# Shaping a minibinder against Geomonas hemerythrin

The starting design is a 94-residue helical minibinder that rests its third and fourth helices against hemerythrin from Geomonas. Every structure and effect described here comes from computer predictions of the interface, not from measurement.

Target sequence: MSIVFDENLRLGHPGIDRQHQEMLEQINKLSEKLTEGADDIEVRDVLDFLYAYANKHFFEEEKLMQSCNYYGLYKQQKAHAQFKQETQDLQQMLRKKRSSLDLAHQVETSLFKYFIEHIDGLDREFADYLKMNNLQAFKITAPGAPLKP

Starting design: QRLKELAKKLMKRLKDFVKSKGDVSSKKIEEVFEELEPYLDEMVKKSGGKLSLKDFMKILQYMYGMLDDFGIFNDSDSSPVSKLFNEAIQEARQ

A model of the two together, with the target as the first chain:
């Protein structure tokens, strides 16, 4: 299963949109590796990268929210903690040798769903806040270049 | 003080919005909003009787978070609620 990053997912903030696109690409890659029956090392490497990238993305997003006094910061932090937990649950499932089918189901029913709903809900609300308060010039940097910038 | 009055105005508008939807019982609505008013009074007292814009934004963060924690609005309420918050913020910056 894979989901294309299209205009329906774009919030209008170039830095945030780029980071969201990169996260979606990693979730797609995780789903592809599980469907292909890739070995546990390949799956672990993708999943660990996704976890690290998501943590850095959330840290930078929350830092921006703090710097502009965003009223929804606390709700964002709760949602981010939930995404981290779901990713950690997948890491635990892999360590306990759960089947690729179980992992793929979890990616589809939790990780994809949560990511899309978070963008269309909470992150869109924050993007609207930036727009309505003339804060769209604030920059956010990608967490680091994974395989290429 | 102007920022205190704006925060109270927002609180009233949010309360009216939640009441107009009919999704939450009157007892729940009163319970939650009765907890918010003393918090506002405490923040004004700690700020020496005047709210700075920074203090105002902290109150809004607490208000939004508390209403969310108590389940006062659902996901379909996001746009109307954010409009109310952003209007209050824009007025406070005038």
């Amino acid at each position: 299963m894979s989901i294309v990053f299209d205009e329906n997912l774009r919030l209008g903030h170039p830095g945030i949109d780029r980071q969201h696109q990169e996260m979606l690409e990693q979730i797609n890659k995780l789903s592809e590796k599980l469907t292909e029956g890739a070995d546990d090392i390949e799956v672990r490497d993708v999943l660990d990268f996704l976890y690290a990238y998501a943590n850095k993305h959330f840290f930078e997003e929350e830092k921006l929210m703090q710097s502009c006094n965003y009223y929804g910061l606390y709700k964002q932090q709760k949602a981010h903690a939930q995404f981290k937990q779901e990713t950690q649950d997948l890491q635990q499932m892999l360590r306990k040798k759960r089947s690729s089918l179980d992992l793929a189901h979890q990616v589809e029913t939790s990780l994809f769903k949560y990511f899309i709903e978070h963008i269309d809900g909470l992150d869109r609300e924050f993007a609207d806040y930036l727009k309505m308060n003339n804060l769209q010039a604030f920059k956010i940097t990608a967490p680091g270049a994974p395989l290429k910038p | 003080q102007r920022l205190k009055e704006l925060a109270k105005k927002l609180m009233k508008r949010l309360k009216d919005f939640v009441k107009s939807k009919g999704d939450v019982s009157s007892k729940k609505i009163e319970e939650v909003f009765e907890e918010l008013e003393p918090y506002l009074d405490e923040m004004v007292k700690k700020s020496g009787g005047k709210l700075s814009l920074k203090d105002f934004m902290k109150i809004l963060q607490y208000m939004y978070g508390m209403l969310d924690d108590f389940g006062i609005f659902n996901d379909s309420d996001s746009s109307p609620v954010s409009k109310l918050f952003n209007e209050a913020i824009q007025e406070a910056r005038q």

Binder Q61, Y64, F85 and I89 gather around target Y71, a loop residue. On helix 3, binder D68 forms salt bridges with target K75 and K78, and binder D69 also pairs with the latter. Helix 4 reaches target E125, M132 and N133.

Each mutant is built on the incumbent, the best design so far. Residues belong to the binder unless labelled as the target's.

## 1. G65->D and S79->R

Problem: G65 on helix 3 grazes target Y74, while S79 on helix 4 has no lasting contact. Would the mutant with G65->D and S79->R be expected to outcompete the starting design?

Solution: Yes, it is predicted to, and it becomes the incumbent. D65 rests against target Y74, and R79 forms a salt bridge with target D128, despite lying against positive target R124. N86 trades its hydrogen bond to target N133 for one to target Y71. Both longer side chains may help by spanning gaps.

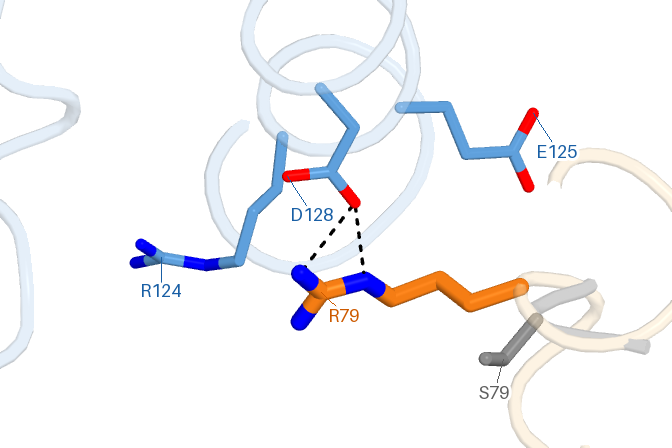
S79->R near target R124, E125 and D128, with the old side chain gray, the new one orange and target residues blue. Dashes in these pictures mark polar contacts in a single prediction; a bond that most other predictions lack is treated as absent in the text.

## 2. M57->F, N86->T and I89->T

Problem: M57 on helix 3 touches target N69. On helix 4, N86 and I89 both touch target Y71 and Y129. Claim: M57->F, N86->T and I89->T improve predicted binding. Agree or disagree?

Solution: Disagree; modelled binding is worse, and the incumbent stays. F57 still meets target N69, but neither threonine reaches target Y71, and R79 loses its salt bridge. Shortening both side chains may leave the tyrosine poorly covered.

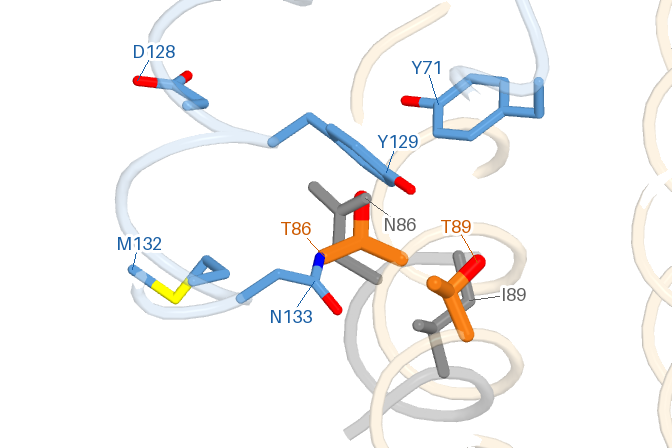
N86->T and I89->T beside target Y71, Y129, M132 and N133.

## 3. N86->T and Q90->A

Problem: N86 hydrogen-bonds to target Y71, and Q90, a turn along helix 4, to the backbone of target M132. Do N86->T and Q90->A weaken or strengthen the modelled association?

Solution: They weaken it greatly in the model and are dropped. T86 touches target Y129 and M132, but A90 scarcely reaches the surface. Both hydrogen bonds vanish, as does the salt bridge from D68 to target K75, which together may explain the loss.

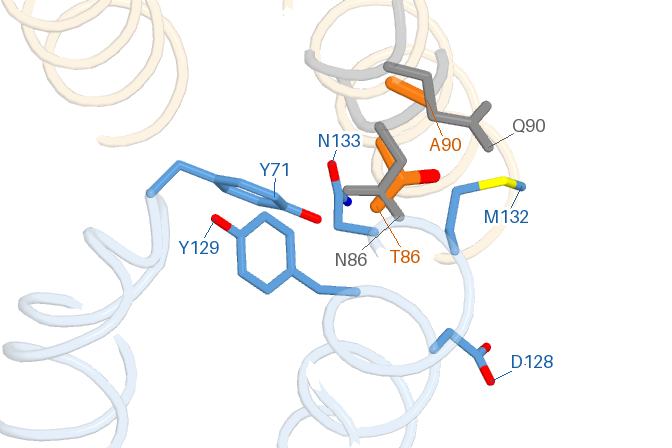
N86->T and Q90->A beside target Y71, Y129, M132 and N133.

## 4. E35->R, K54->Q and N86->T

Problem: E35 on helix 2 and K54 on helix 3 make no regular target contact, whereas N86 bonds to target Y71. Would a mutant with E35->R, K54->Q and N86->T be expected to outcompete the incumbent?

Solution: No, it is predicted to lose heavily and is set aside. R35 and Q54 stay unengaged, T86 misses target Y71, and S78 and S82 each lose a hydrogen bond. The threonine is the likeliest cause, though the charge changes could contribute.

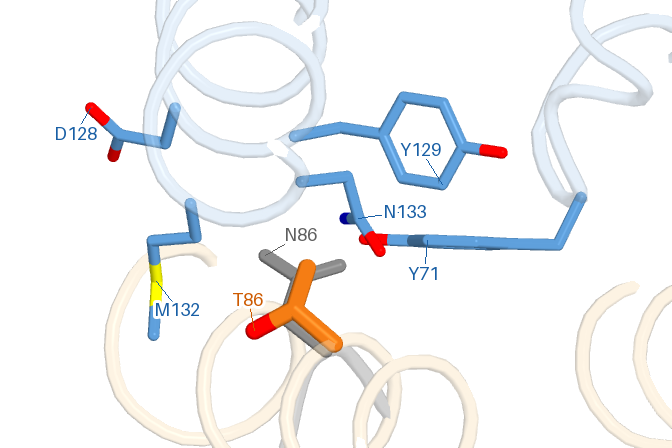
N86->T among target Y71, Y129 and M132.

## 5. L60->F and N86->D

Problem: L60 on helix 3 skims target Y71, while N86 nestles against target Y71, Y129 and M132. Claim: L60->F with N86->D makes a better predicted binder. Agree or disagree?

Solution: Disagree; computed binding is far worse, so neither is kept. The contacts do not explain this, since both new residues keep the old ones' partners. A partly buried negative charge near target D128 may be costly, or the phenylalanine may fit poorly.

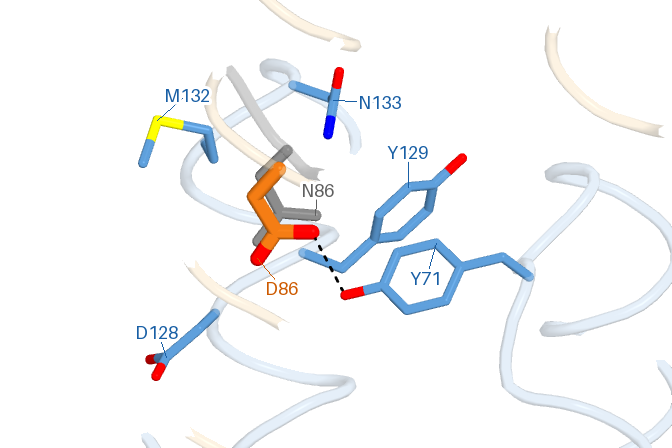
N86->D near target Y71, D128, Y129 and M132.

## 6. M57->F and I89->T

Problem: M57 lies against target N69, and I89 against target Y71, Y129 and N133. Do M57->F and I89->T weaken or strengthen the predicted association?

Solution: They are predicted to strengthen it, and both carry forward. F57 stays on target N69, while the T89 hydroxyl bonds to target N133. Nearby R93 now hydrogen-bonds to target Y129, N133 and the backbone of target C68. This polar network plausibly supplies the gain. Mutant 2 differs only by N86->T, which isolates that mutation as harmful in this setting.

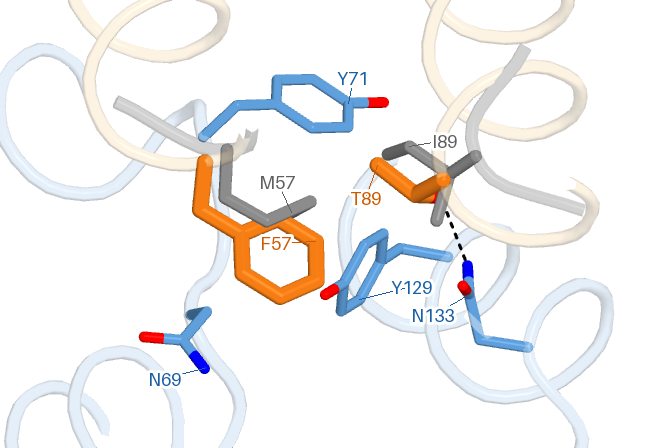
I89->T and M57->F with target N69, Y71, Y129 and N133.

## 7. Y64->M and Q90->N

Problem: Y64 on helix 3 covers target Y71, G72 and K75 and hydrogen-bonds to target E125. Q90 bonds to target M132 and N133. Would a mutant with Y64->M and Q90->N be expected to beat the incumbent?

Solution: No, it is expected to lose and is discarded. M64 touches only target Y71, N90 lets go of target M132, and D68 loses its salt bridge to target K75. Losing the broad ring, the glutamine's reach, or both probably costs packing.

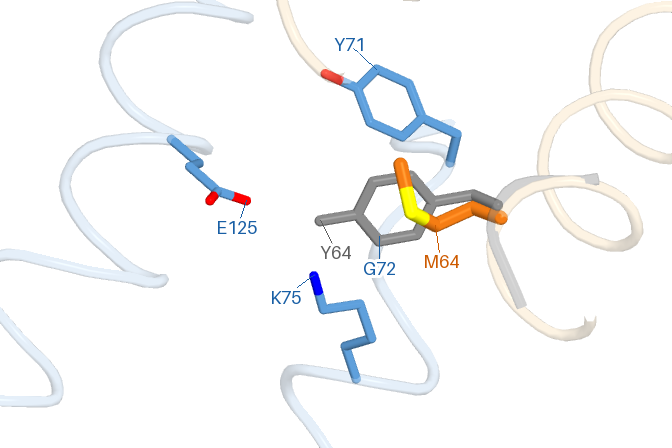
Y64->M against target Y71, G72, K75 and E125.

## 8. L60->F, Q61->E and D68->S

Problem: On helix 3, L60 brushes target Y71, Q61 leans on it, and D68 pairs with target K75 and K78. Claim: L60->F, Q61->E and D68->S improve modelled binding. Agree or disagree?

Solution: Disagree; predicted binding is far worse, and the incumbent stands. The mutant cannot be placed reliably, so its contacts are unknown. Serine cannot offset the lysines' charge, which is one possible cause among these mutations.

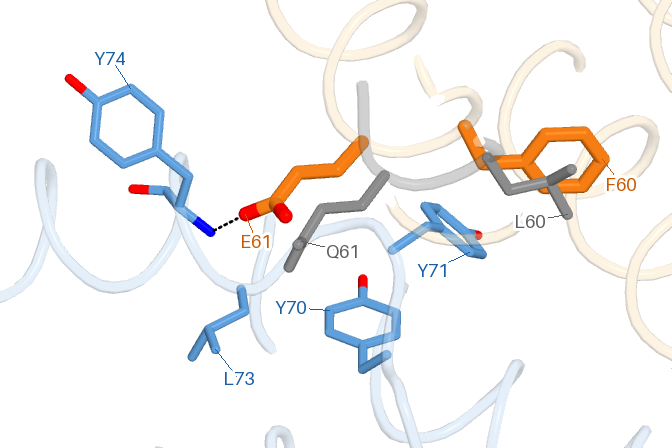
Q61->E and L60->F near target Y70, Y71, L73 and Y74.

## 9. V18->L, N86->T and Q90->A

Problem: V18 on helix 1 has no stable target contact. N86 bonds to target Y71, and Q90 to target M132 and N133. Do V18->L, N86->T and Q90->A weaken or strengthen the computed association?

Solution: They strengthen it in the prediction, giving a new incumbent. Here T86 keeps the hydrogen bond to target Y71, A90 and E87 settle against target M132, and S82 bonds to target E125 as Y64 releases it.

Context evidently matters. Mutant 3 has T86 and A90 without L18, F57 or T89, while mutant 2 lacks only L18 and A90. Small residues at 86, 89 and 90 may seat helix 4 well together, although L18 could also act through the binder's fold.

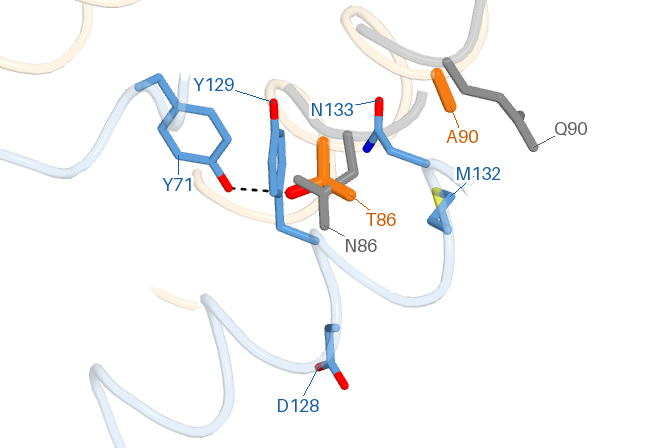
N86->T and Q90->A facing target Y71, Y129, M132 and N133.

## 10. S82->F and R93->L

Problem: On helix 4, S82 hydrogen-bonds to target Y71 and E125, and R93 to target C68, Y129 and N133. Would a mutant with S82->F and R93->L be expected to outcompete the incumbent?

Solution: No, it is predicted to lose by a wide margin and is dropped. No dependable arrangement emerges. Phenylalanine may crowd a site that suits serine, and the leucine side chain cannot make arginine's hydrogen bonds.

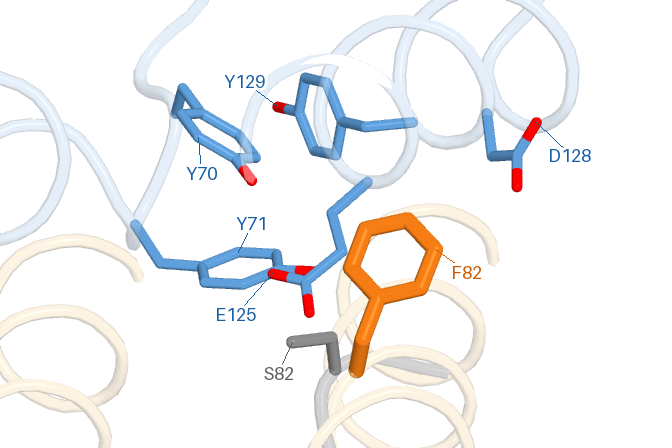
S82->F among target Y71, E125, D128 and Y129.

## 11. L36->I, Y39->F and D69->E

Problem: L36 and Y39 on helix 2 lack persistent target contacts, while D69 on helix 3 pairs with target K78. Claim: L36->I, Y39->F and D69->E give a better predicted binder. Agree or disagree?

Solution: Disagree; predicted binding is about equal, so the incumbent stays. I36 and F39 remain unengaged, and E69 gives up the salt bridge, merely grazing target Y74. That bridge may be worth little.

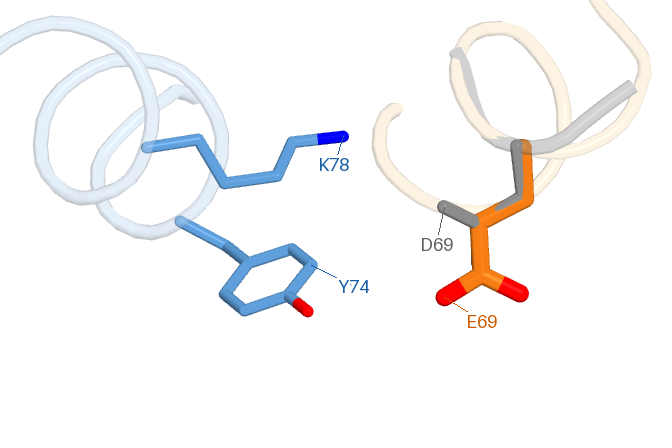
D69->E near target Y74 and K78.

## 12. D68->P and E87->A

Problem: D68 bridges target K75 and K78, and E87 on helix 4 touches target M132. Do D68->P and E87->A weaken or strengthen the modelled association?

Solution: They weaken it in the model and are not kept. P68 disengages, and A87 hardly reaches target M132. D75 and S78 pick up target K75, apparently without compensating. Proline removes a charge and may distort helix 3, though the alanine could share the blame.

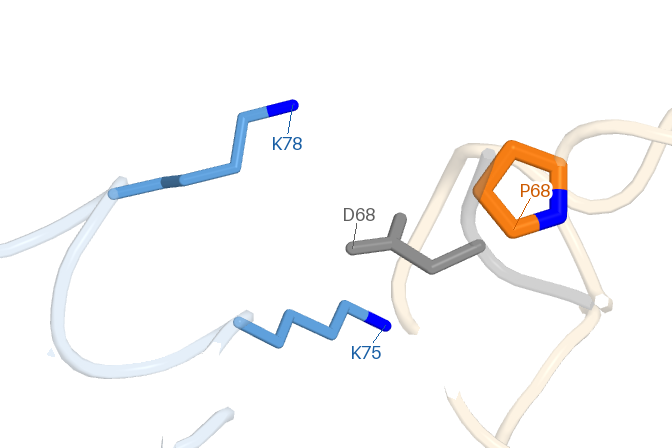
D68->P beside target K75 and K78.

## 13. D69->E and K83->R

Problem: D69 pairs with target K78, while K83 on helix 4 has no regular partner. Would a mutant with D69->E and K83->R be expected to outcompete the incumbent?

Solution: Plausibly not; they look evenly matched in the prediction, and the incumbent remains. E69 only brushes target K78, as R83 does target M132. The lost salt bridge again seems cheap, perhaps because D68 serves the same lysine.

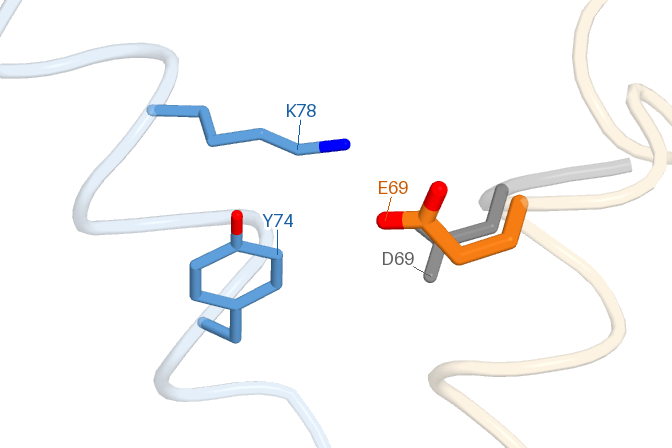
D69->E with target Y74 and K78.

## 14. L60->A and D69->E

Problem: L60 lightly touches target Y71, and D69 bridges to target K78. Claim: L60->A with D69->E improves computed binding. Agree or disagree?

Solution: Disagree; computed binding is about the same, and neither is adopted. A60 still skims target Y71, E69 grazes target Y74, and T86 and A90 gain contacts with target N133. Leucine's bulk at position 60 seems unnecessary.

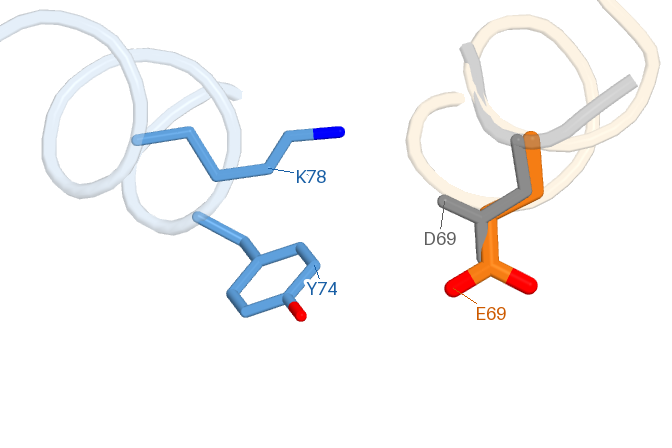
D69->E alongside target Y74 and K78.

## 15. S82->V, F85->R and A90->S

Problem: Along helix 4, S82 meets target Y71 and E125, F85 lies against target Y71, and A90 rests on target M132. Do S82->V, F85->R and A90->S weaken or strengthen the predicted association?

Solution: They are predicted to weaken it sharply and are discarded. With the placement uncertain, any reason is tentative. Valine adds branching and removes a hydroxyl, arginine replaces an aromatic partner with a charge, and serine adds polarity beside a methionine.

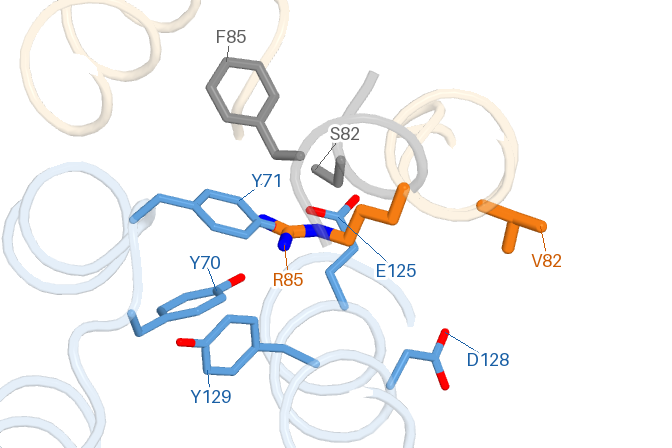
S82->V and F85->R, laid onto the earlier design's pose, near target Y71, E125 and Y129.

## 16. L60->W, Q61->Y and D68->Q

Problem: L60 grazes target Y71, Q61 presses against it, and D68 holds target K75 and K78. Would a mutant with L60->W, Q61->Y and D68->Q be expected to beat the incumbent?

Solution: No, it is predicted to fall far behind and is dropped. It finds no trustworthy position on the target. The large rings may crowd the target's loop, while neutral glutamine cannot form salt bridges.

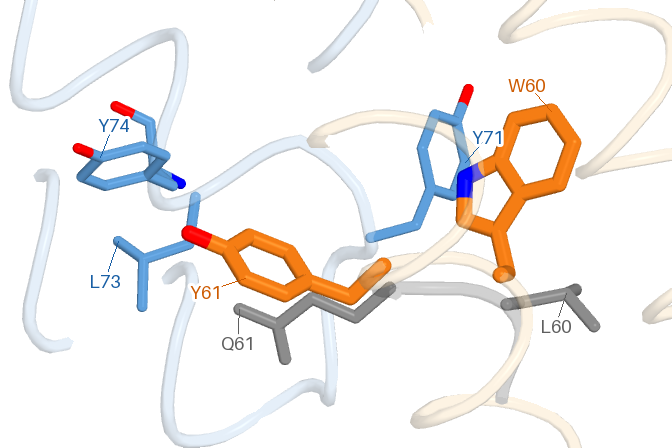
Q61->Y and L60->W, laid onto the earlier design's pose, near target Y71, L73 and Y74.

## 17. T86->I and R93->V

Problem: T86 hydrogen-bonds to target Y71, and R93 to target C68, Y129 and N133. Claim: T86->I with R93->V makes a better modelled binder. Agree or disagree?

Solution: Disagree; modelled binding is far worse, and the incumbent holds. I86 touches target Y71, D128, Y129 and M132 without a hydrogen bond, and V93 scarcely reaches target N133. Extra nonpolar contact apparently cannot replace the polar network.

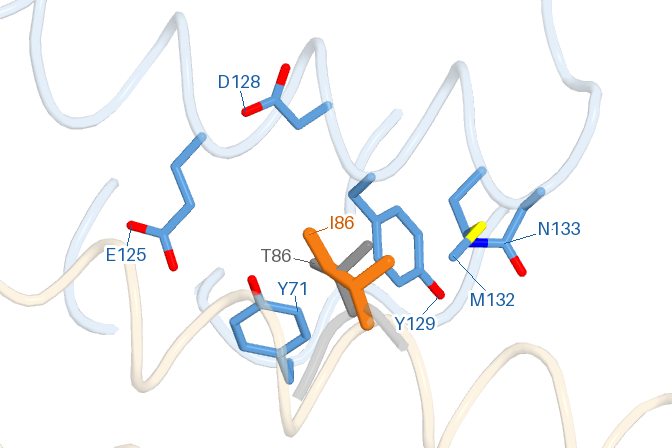
T86->I among target Y71, D128, Y129 and M132.

## What the target wants

The best design is mutant 9, predicted to bind far better than the start, with a confidently modelled interface. It carries V18->L, M57->F, G65->D, S79->R, N86->T, I89->T and Q90->A.

Final design: QRLKELAKKLMKRLKDFLKSKGDVSSKKIEEVFEELEPYLDEMVKKSGGKLSLKDFFKILQYMYDMLDDFGIFNDSDSRPVSKLFTEATAEARQ

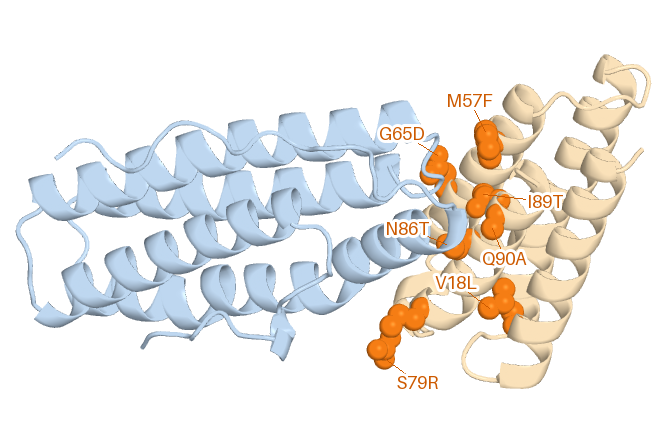
The whole final complex, with the target pale blue, the binder pale orange and side chains that differ from the start as orange spheres.

The predictions favor surrounding target Y71 with aromatic Y64 and F85, neutral Q61, small S82 and an uncharged hydrogen-bonding residue at 86. Threonine is favored there only in the design that also has L18, F57, T89 and A90. They also favor acidic D68 facing target K75 and K78, compact A90 on target M132, and polar T89 and long R93 bonding around target N133. The salt bridge from D69 appears dispensable.

Combinations that add bulk at 60, 61 or 82, remove the rings at 64 or 85, neutralize 68, put an acid at 86 or make 93 nonpolar are disfavored. These mutations all come with companions, so each individual warning remains an inference.